The binder covers a mostly helical surface of a sulfotransferase family protein from Tamilnaduibacter salinus, where aromatic and aliphatic side chains lie among charged ones. The binder is a 90-residue minibinder that meets this surface with strands, loops and a helix. All structures and binding outcomes here are computer predictions, not measurements.

Target sequence: MPDEELEKYGFISAHIGYDLAKSLSDNVFTVLRNPFDRVVSLYYYWRSVEGDRGGPVIAKESRNFEEFLEVKKAPVIVDIFNAQTWQLAHGHEGYTRKKLRGAYTEDQLLQKAKENLEQLSVVGVQDNLGLFLQRINQKFGWNVNEILESNRNKERPKIDDVPVRTKRKIYDLVYLDLELYFFAQKLADY

Starting binder sequence: MKVDLNAKDDKGNQKKFKFKVKVKKDGKKYDVEAILYISKDGEFGFLHIQNPEISITKKIYEKLIEKLVEAVSKGKISKKEKYNEIDIDL

A model of the two together, with the target as the first chain:
């Protein structure tokens, strides 16, 4: 089942954050992604798709992945900088993020995302999608056999092949998402 | 520092060390599995944390890298694929 179909039922995605998902359904669920894999995948996906504006243009105009990671404007910064933490705390919108940044310390933002994640009906993680599918099928009476991820790209380097300096630059953009991911792994094991 | 985008693990251009870390915090010990990557020139470190029993804040992450790089620098750490065991106080 594509992510777009799941979003109709309260699935938190790149397009649907916590606040909107709760407005759509009493049963909210999500799959968190490893933040390093997510950022690498986004860059190579954007370079692979056609587009004359936004992320695809910015990714193709960047000389390399490291230069892309230094872009400080939307849509790039919104989709990369602790983006899963923002999605779980509130939602995707860049304007909302600007408005809320002054209202939260980083610790408060992460705590909000963790509290919201604990309230979800089902939480999955990328590294155990099978357990996630089992739980949504059991909870909702569905027979979903797989979730398709549309961002696989064979040009994408494996983590071992990403330079250490570049890995470090990714960490500096996703450190809250990494904490959230470990928290989600523990939730998903139950 | 110049970084090779096609750099590989300790078979090529980067050093890679596996750790089972016992982290002591508030009088309790917690298990953290991690893989430390060190750039060829030793200038940059990255820690790939796996299955941590505690929350790994940015401050803790930086302290863990510092301590593990120090351990590698002292030459007590095996480069083989088996895990190196180390205790770290936070």
């Amino acid at each position: 089942m594509p992510d777009e179909e799941l979003e109709k039922y309260g699935f938190i995605s790149a397009h649907i954050g916590y606040d909107l998902a709760k407005s759509l359904s009493d049963n909210v669920f999500t799959v968190l992604r490893n933040p390093f894999d997510r950022v690498v995948s986004l860059y190579y996906y954007w370079r692979s798709v056609e587009g004359d504006r936004g992320g695809p243009v910015i990714a193709k105009e960047s000389r390399n992945f490291e230069e892309f990671l230094e872009v400080k404007k939307a849509p790039v910064i919104v989709d990369i900088f602790n983006a899963q933490t923002w999605q779980l705390a509130h939602g995707h919108e860049g304007y909302t993020r600007k408005k809320l940044r002054g209202a939260y310390t980083e610790d408060q933002l992460l705590q909000k995302a963790k509290e919201n994640l604990e309230q979800l009906s089902v939480v999955g993680v990328q590294d155990n999608l099978g357990l996630f599918l089992q739980r949504i099928n059991q909870k909702f009476g569905w027979n979903v056999n797989e979730i398709l991820e549309s961002n696989r790209n064979k040009e994408r380097p494996k983590i071992d092949d990403v330079p250490v300096r570049t890995k470090r630059k990714i960490y500096d953009l996703v450190y809250l998402d990494l904490e959230l991911y470990f928290f989600a792994q523990k939730l998903a094991d139950y | 520092m110049k970084v090779d985008l096609n750099a590989k693990d300790d078979k090529g251009n980067q050093k890679k060390f596996k750790f089972k870390v016992k982290v002591k915090k508030d009088g309790k010990k917690y298990d953290v599995e991690a893989i430390l990557y060190i750039s060829k020139d030793g200038e940059f470190g990255f820690l790939h944390i796996q299955n941590p029993e505690i929350s790994i804040t940015k401050k803790i992450y930086e302290k863990l890298i510092e301590k593990l790089v120090e351990a590698v620098s002292k030459g007590k750490i095996s480069k083989k694929e088996k895990y190196n065991e180390i205790d770290i106080d936070l």

## Mutant 1: I49L and Y61M

Binder I49, on strand 3, rests against target F182, and binder Y61, on helix 1, against target Y171. Per the model, I49L with Y61M probably impairs recognition of the target severely. The mutant cannot be placed reliably, so its contacts are unknown. Either mutation could spoil the fit against an aromatic ring.

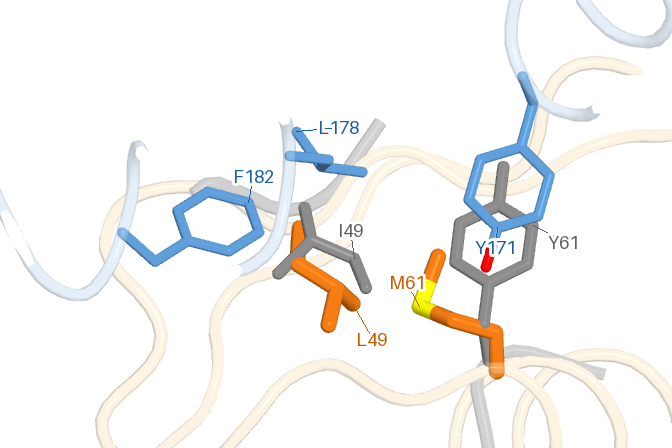
Y61M and I49L overlaid on the earlier pose near target Y171, L178 and F182, with old side chains gray, new ones orange and target residues blue. Only one of the repeated predictions is pictured each time, with dashes for its possible hydrogen bonds; the discussion ignores those that don't recur across predictions.

## Mutant 2: Q14F and S55D

In the starting binder, Q14 on strand 1 touches target V164, and loop residue S55 hydrogen-bonds to target E179. Q14F with S55D gives a predicted loss of affinity. No trustworthy pose emerges. An aspartate might repel E179, but the two effects cannot be separated here.

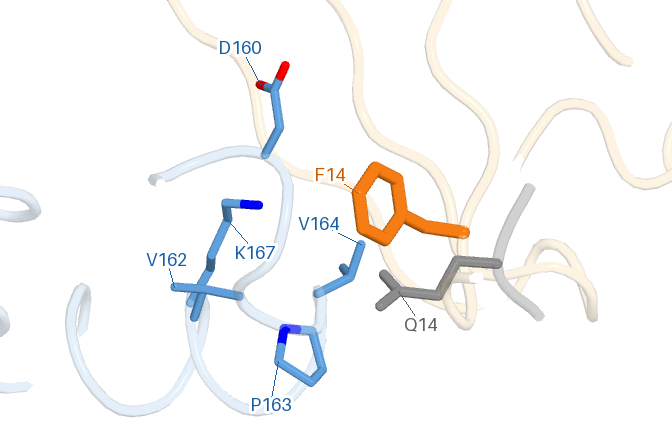
Q14F beside target D160, V164 and K167.

## Mutant 3: Q14F

Q14F now comes alone, replacing the glutamine that lies against target V164. This mutant is predicted to bind far less tightly than the best design so far, still the starting one. Its placement is uncertain, but a bulky nonpolar ring plausibly suits the charged neighbourhood of target D160 and K167 poorly. Why the loss is milder alongside S55D is unexplained.

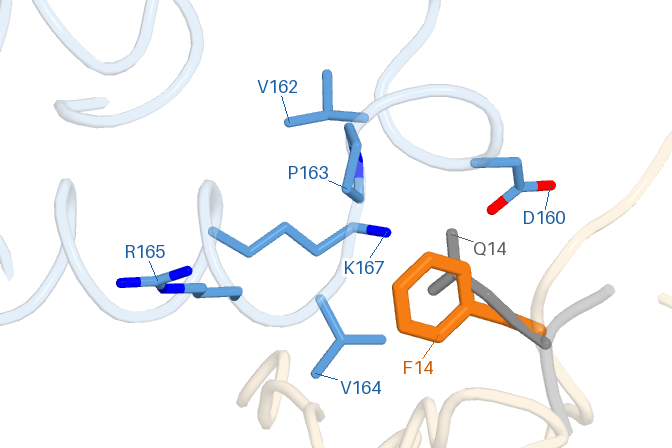
Q14F overlaid on the earlier pose near target D160, V164, R165 and K167.

## Mutant 4: Y61G

Y61G removes the binder side chain that leans on target Y171. The model suggests that this impairs recognition, and it settles on no dependable pose. Glycine offers no ring for packing and tends to loosen helices, and either could account for the loss.

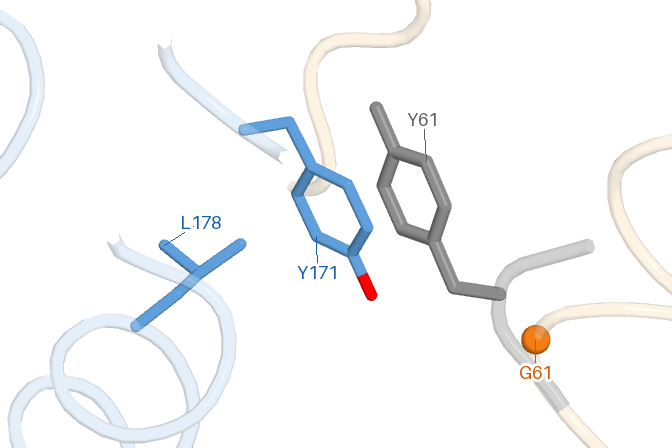
Y61G overlaid on the earlier pose near target Y171 and L178.

## Mutant 5: L5Y and K16R

Binder loop residue L5 grazes target N64, while K16 on strand 1 forms a salt bridge with target D160. With L5Y and K16R, predicted affinity falls. The new contacts are unresolved. Arginine keeps the positive charge, so its different shape or the added tyrosine may be responsible.

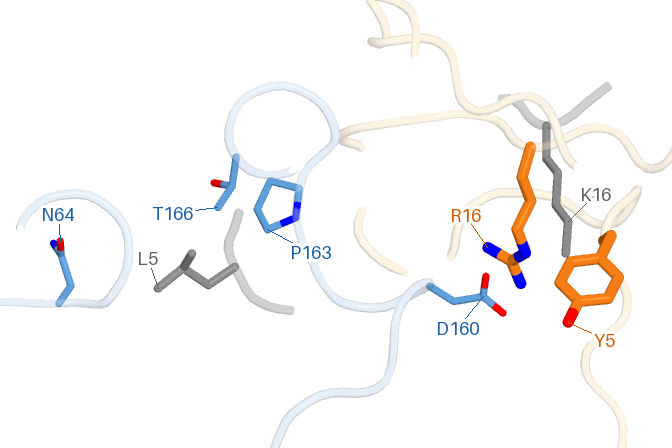
K16R and L5Y with target N64, D160, P163 and T166.

## Mutant 6: P52I and S55A

Binder P52 sits against target F182 and makes a backbone hydrogen bond with target K186, while S55, in the same loop, bonds to target E179. The P52I and S55A mutant is expected to bind much less tightly than the best design so far. It has no clear pose. Losing proline's rigidity, serine's hydroxyl or both may unsettle the loop.

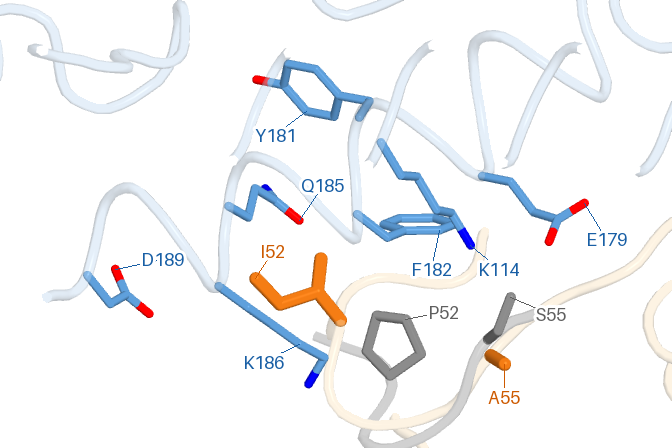
P52I and S55A overlaid on the earlier pose near target E179, F182 and K186.

## Mutant 7: F44K

Binder loop residue F44 lies against target R165. According to the model, F44K probably weakens recognition. No reliable placement is found, but the mutation trades a flat packing surface for a positive charge that the arginine would likely repel.

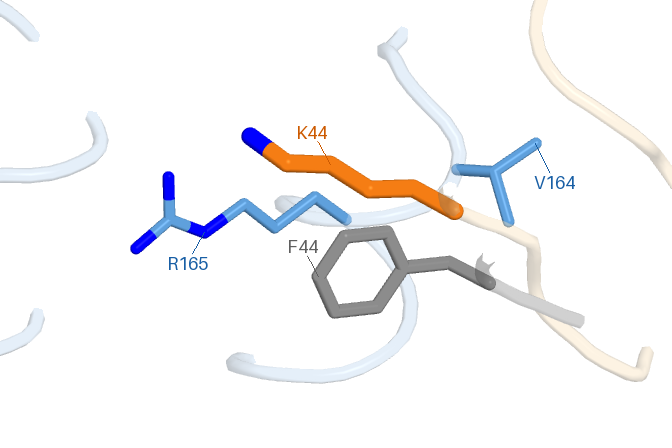
F44K overlaid on the earlier pose near target V164 and R165.

## Mutant 8: N6A and Y37L

Binder loop residue N6 has no lasting target contact, whereas Y37 on strand 2 hydrogen-bonds to target D160 and presses on target K167. N6A with Y37L brings a large predicted loss of affinity and an uncertain pose. Leucine cannot make that hydrogen bond, so Y37L is the likelier cause, though it is not tested alone.

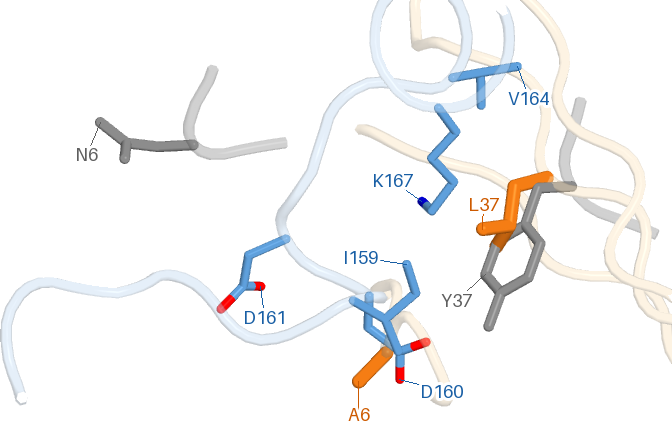
Y37L and N6A overlaid on the earlier pose near target I159, D160 and K167.

## Mutant 9: A7S

Loop residue A7 of the starting binder makes no consistent contact with the target. The A7S mutant is predicted to bind far more tightly than the best design so far, and is carried forward. S7 only brushes target E66 and R165. Elsewhere, binder F44 gains packing against target V164, and binder E62 loses its salt bridge with target R168. These contacts do not explain so large a gain, although the hydroxyl may steady the loop.

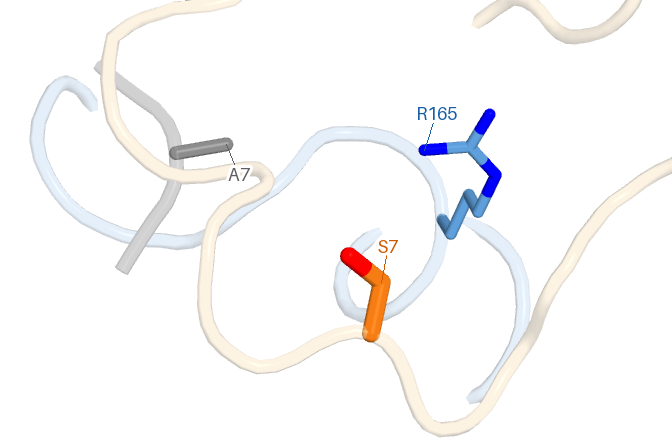
A7S near target R165, with the old binder overlaid on the new pose.

## Mutant 10: D4E and K58R

Binder loop residue D4 has no regular target partner. K58, on helix 1, lies against target Y175 and makes a backbone hydrogen bond with target E179. Per the model, D4E with K58R probably enhances recognition, and both are kept. R58 retains those contacts and adds a salt bridge with target E106, while E4 still lacks a partner. Arginine's longer reach is a plausible reason, though this pair cannot establish it.

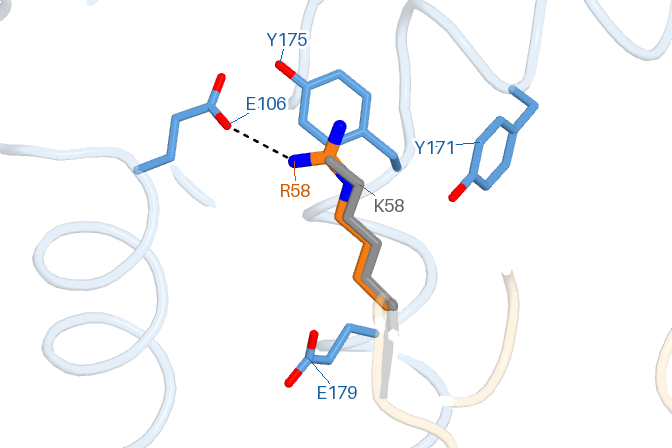
K58R with target E106, Y171, Y175 and E179.

## Mutant 11: F46Y

Binder F46, on strand 3, nestles against target F36 and K167. F46Y yields a predicted affinity gain and joins the design. Y46 keeps both partners and also reaches target I159 and Y171. Binder Y37 gains contact with target I159, and F44 moves from target R165 to R168 and Y171. Meanwhile, binder Q14 loses a hydrogen bond to the backbone of target V164, and P52 leaves target F182. The added hydroxyl seems to reseat a group of aromatic residues in this partly polar patch.

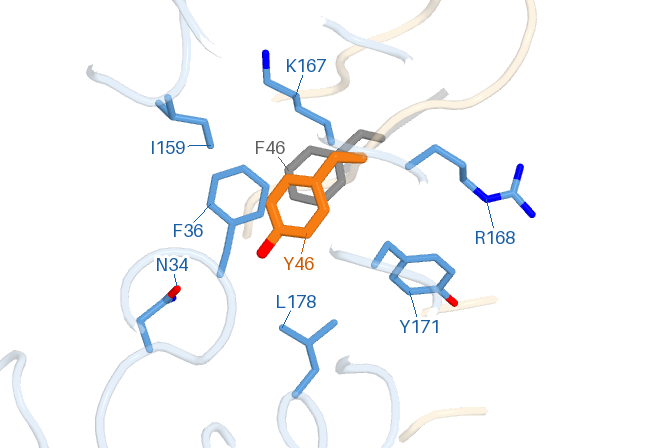
F46Y among target F36, I159, K167 and Y171.

## Mutant 12: L5F

At this stage, binder L5 has no persistent target contact. The L5F mutant is modelled as binding about as tightly as the best design so far, and is not kept. F5 does pack against target F65, V162 and P163. Perhaps the cost of pinning down a loop offsets the new contacts.

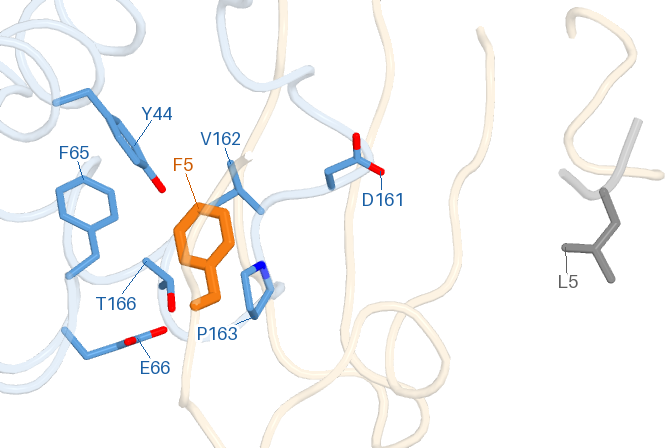
L5F near target F65, V162 and P163, with the old binder overlaid on the new pose.

## Mutant 13: E53D

Binder loop residue E53 only skims target K186. The model indicates that E53D probably impairs recognition greatly. D53 still skims K186, but binder P52 loses its backbone hydrogen bond to that residue, and Y46 loses contact with target Y171. Since the charge is unchanged, the shorter side chain may act by altering the loop's shape.

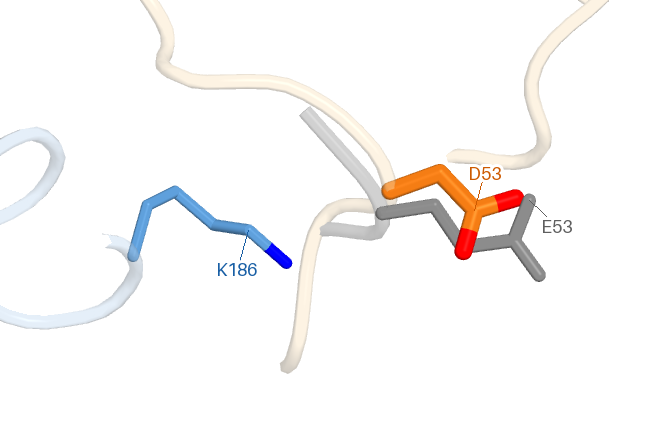
E53D beside target K186.

## Mutant 14: F44A

Binder F44 now rests on target R168 and Y171. F44A lowers predicted affinity. The binder shifts, and A44 touches target R165. Binder D41 and R58 gain salt bridges with target R165 and D107, respectively, and P52 regains target F182, but Y46 loses target I159 and Y61 loses F182. Together with F44K, this suggests that the ring helps seat the binder.

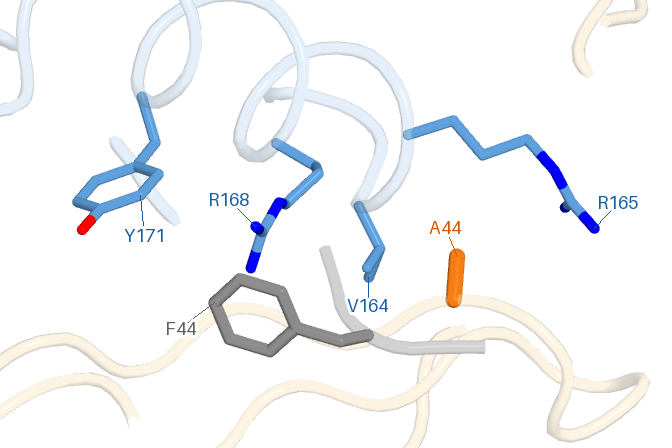
F44A with target V164, R165, R168 and Y171.

## Mutant 15: V3Y and S39T

Binder loop residue V3 has no stable target contact, and S39 on strand 2 lightly touches target V164. The V3Y and S39T mutant is predicted to bind less tightly than the best design so far. Yet Y3 packs against target Y43, Y44 and F65, T39 meets target V164 and R165, and binder E43 gains a salt bridge with R165. These added contacts leave the loss unexplained.

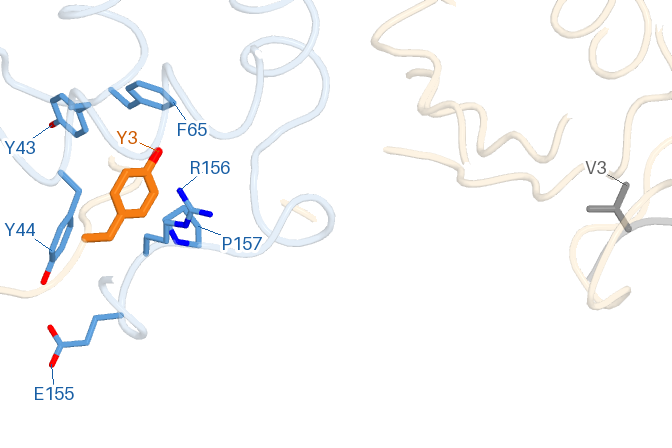
V3Y near target Y43, Y44 and F65, with the old binder overlaid on the new pose.

## Mutant 16: R58K

Binder R58 pairs with target E106, lies along Y175 and makes a backbone hydrogen bond with E179. Per the model, R58K probably impairs recognition. Lysine keeps the salt bridge and hydrogen bond but loses Y175, and binder Y46 loses target Y171. Because binder E4 remains, this reversal isolates a benefit of arginine. Lysine reaches Y175 in the earlier design and E106 here, whereas arginine apparently holds both at once.

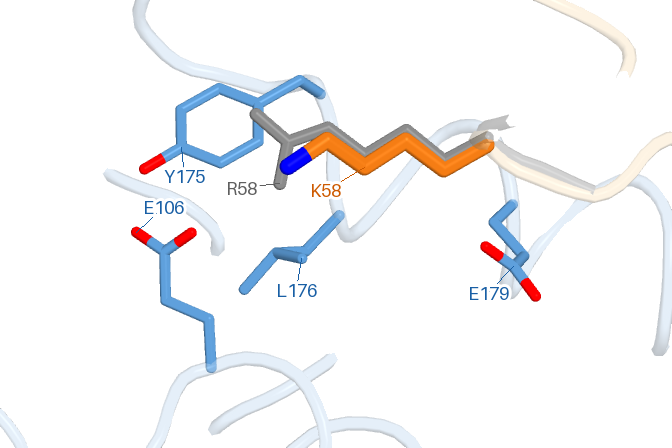
R58K with target E106, Y175, L176 and E179.

## Mutant 17: S55L and E62Y

Binder S55 now makes glancing contact with target F182, F183 and K186, as E62 on helix 1 does with target Y171. The S55L and E62Y mutant is expected to bind far less tightly than the best design so far. L55 packs against target F183, while Y62 meets Y171 and hydrogen-bonds to target D172. Binder P52 regains F182, but F44 slips from target R168 and Y171 back to R165, and T57 loses target E179. The larger side chains may displace more valuable contacts, though neither can be singled out.

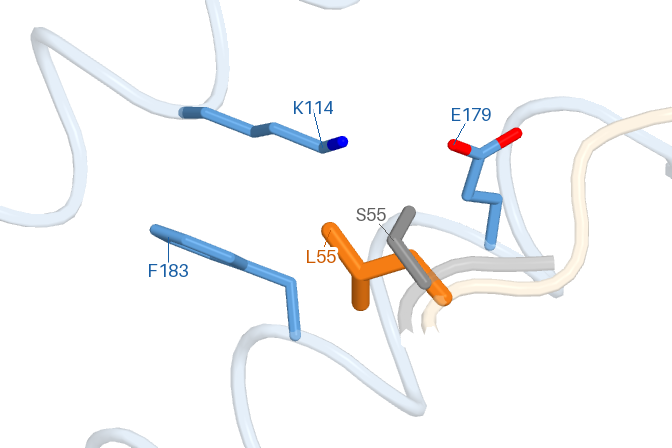
S55L near target K114, E179 and F183, with the old binder overlaid on the new pose.

## What the predictions favor

The best design overall is mutant 11, which carries D4E, A7S, F46Y and K58R and is predicted to bind far better than the start.

Final binder sequence: MKVELNSKDDKGNQKKFKFKVKVKKDGKKYDVEAILYISKDGEFGYLHIQNPEISITRKIYEKLIEKLVEAVSKGKISKKEKYNEIDIDL

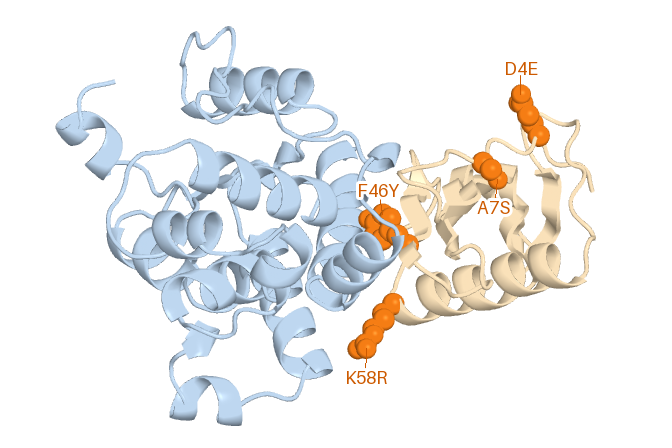
The final complex, with the target pale blue, the binder pale orange and the side chains changed by D4E, A7S, F46Y and K58R as orange spheres.

The predictions favor an aromatic centre on the binder: Y37 against target I159 and K167, F44 against R168 and Y171, Y46 against F36, I159, K167 and Y171, and Y61 against Y171, L178 and F182. Binder I49 and I56 add aliphatic packing on target F182.

Around this centre, they favor polar side chains of suitable reach. Binder Q14, K16 and the hydroxyl of Y37 all engage target D160, and arginine at binder position 58 spans target E106 and Y175. In the binder's loops, serine is preferred to alanine at 7 and glutamate to aspartate at 53, despite their faint contacts, and the backbone bond between P52 and target K186 appears worth preserving.

They disfavor removing the rings at binder positions 44 and 61 or placing phenylalanine at 14. Every mutant that replaces binder S55 also fares worse, though always with a second mutation. Avoid adding bulk merely to make more contacts, since at the margins of this interface it leaves predicted binding unchanged or weaker.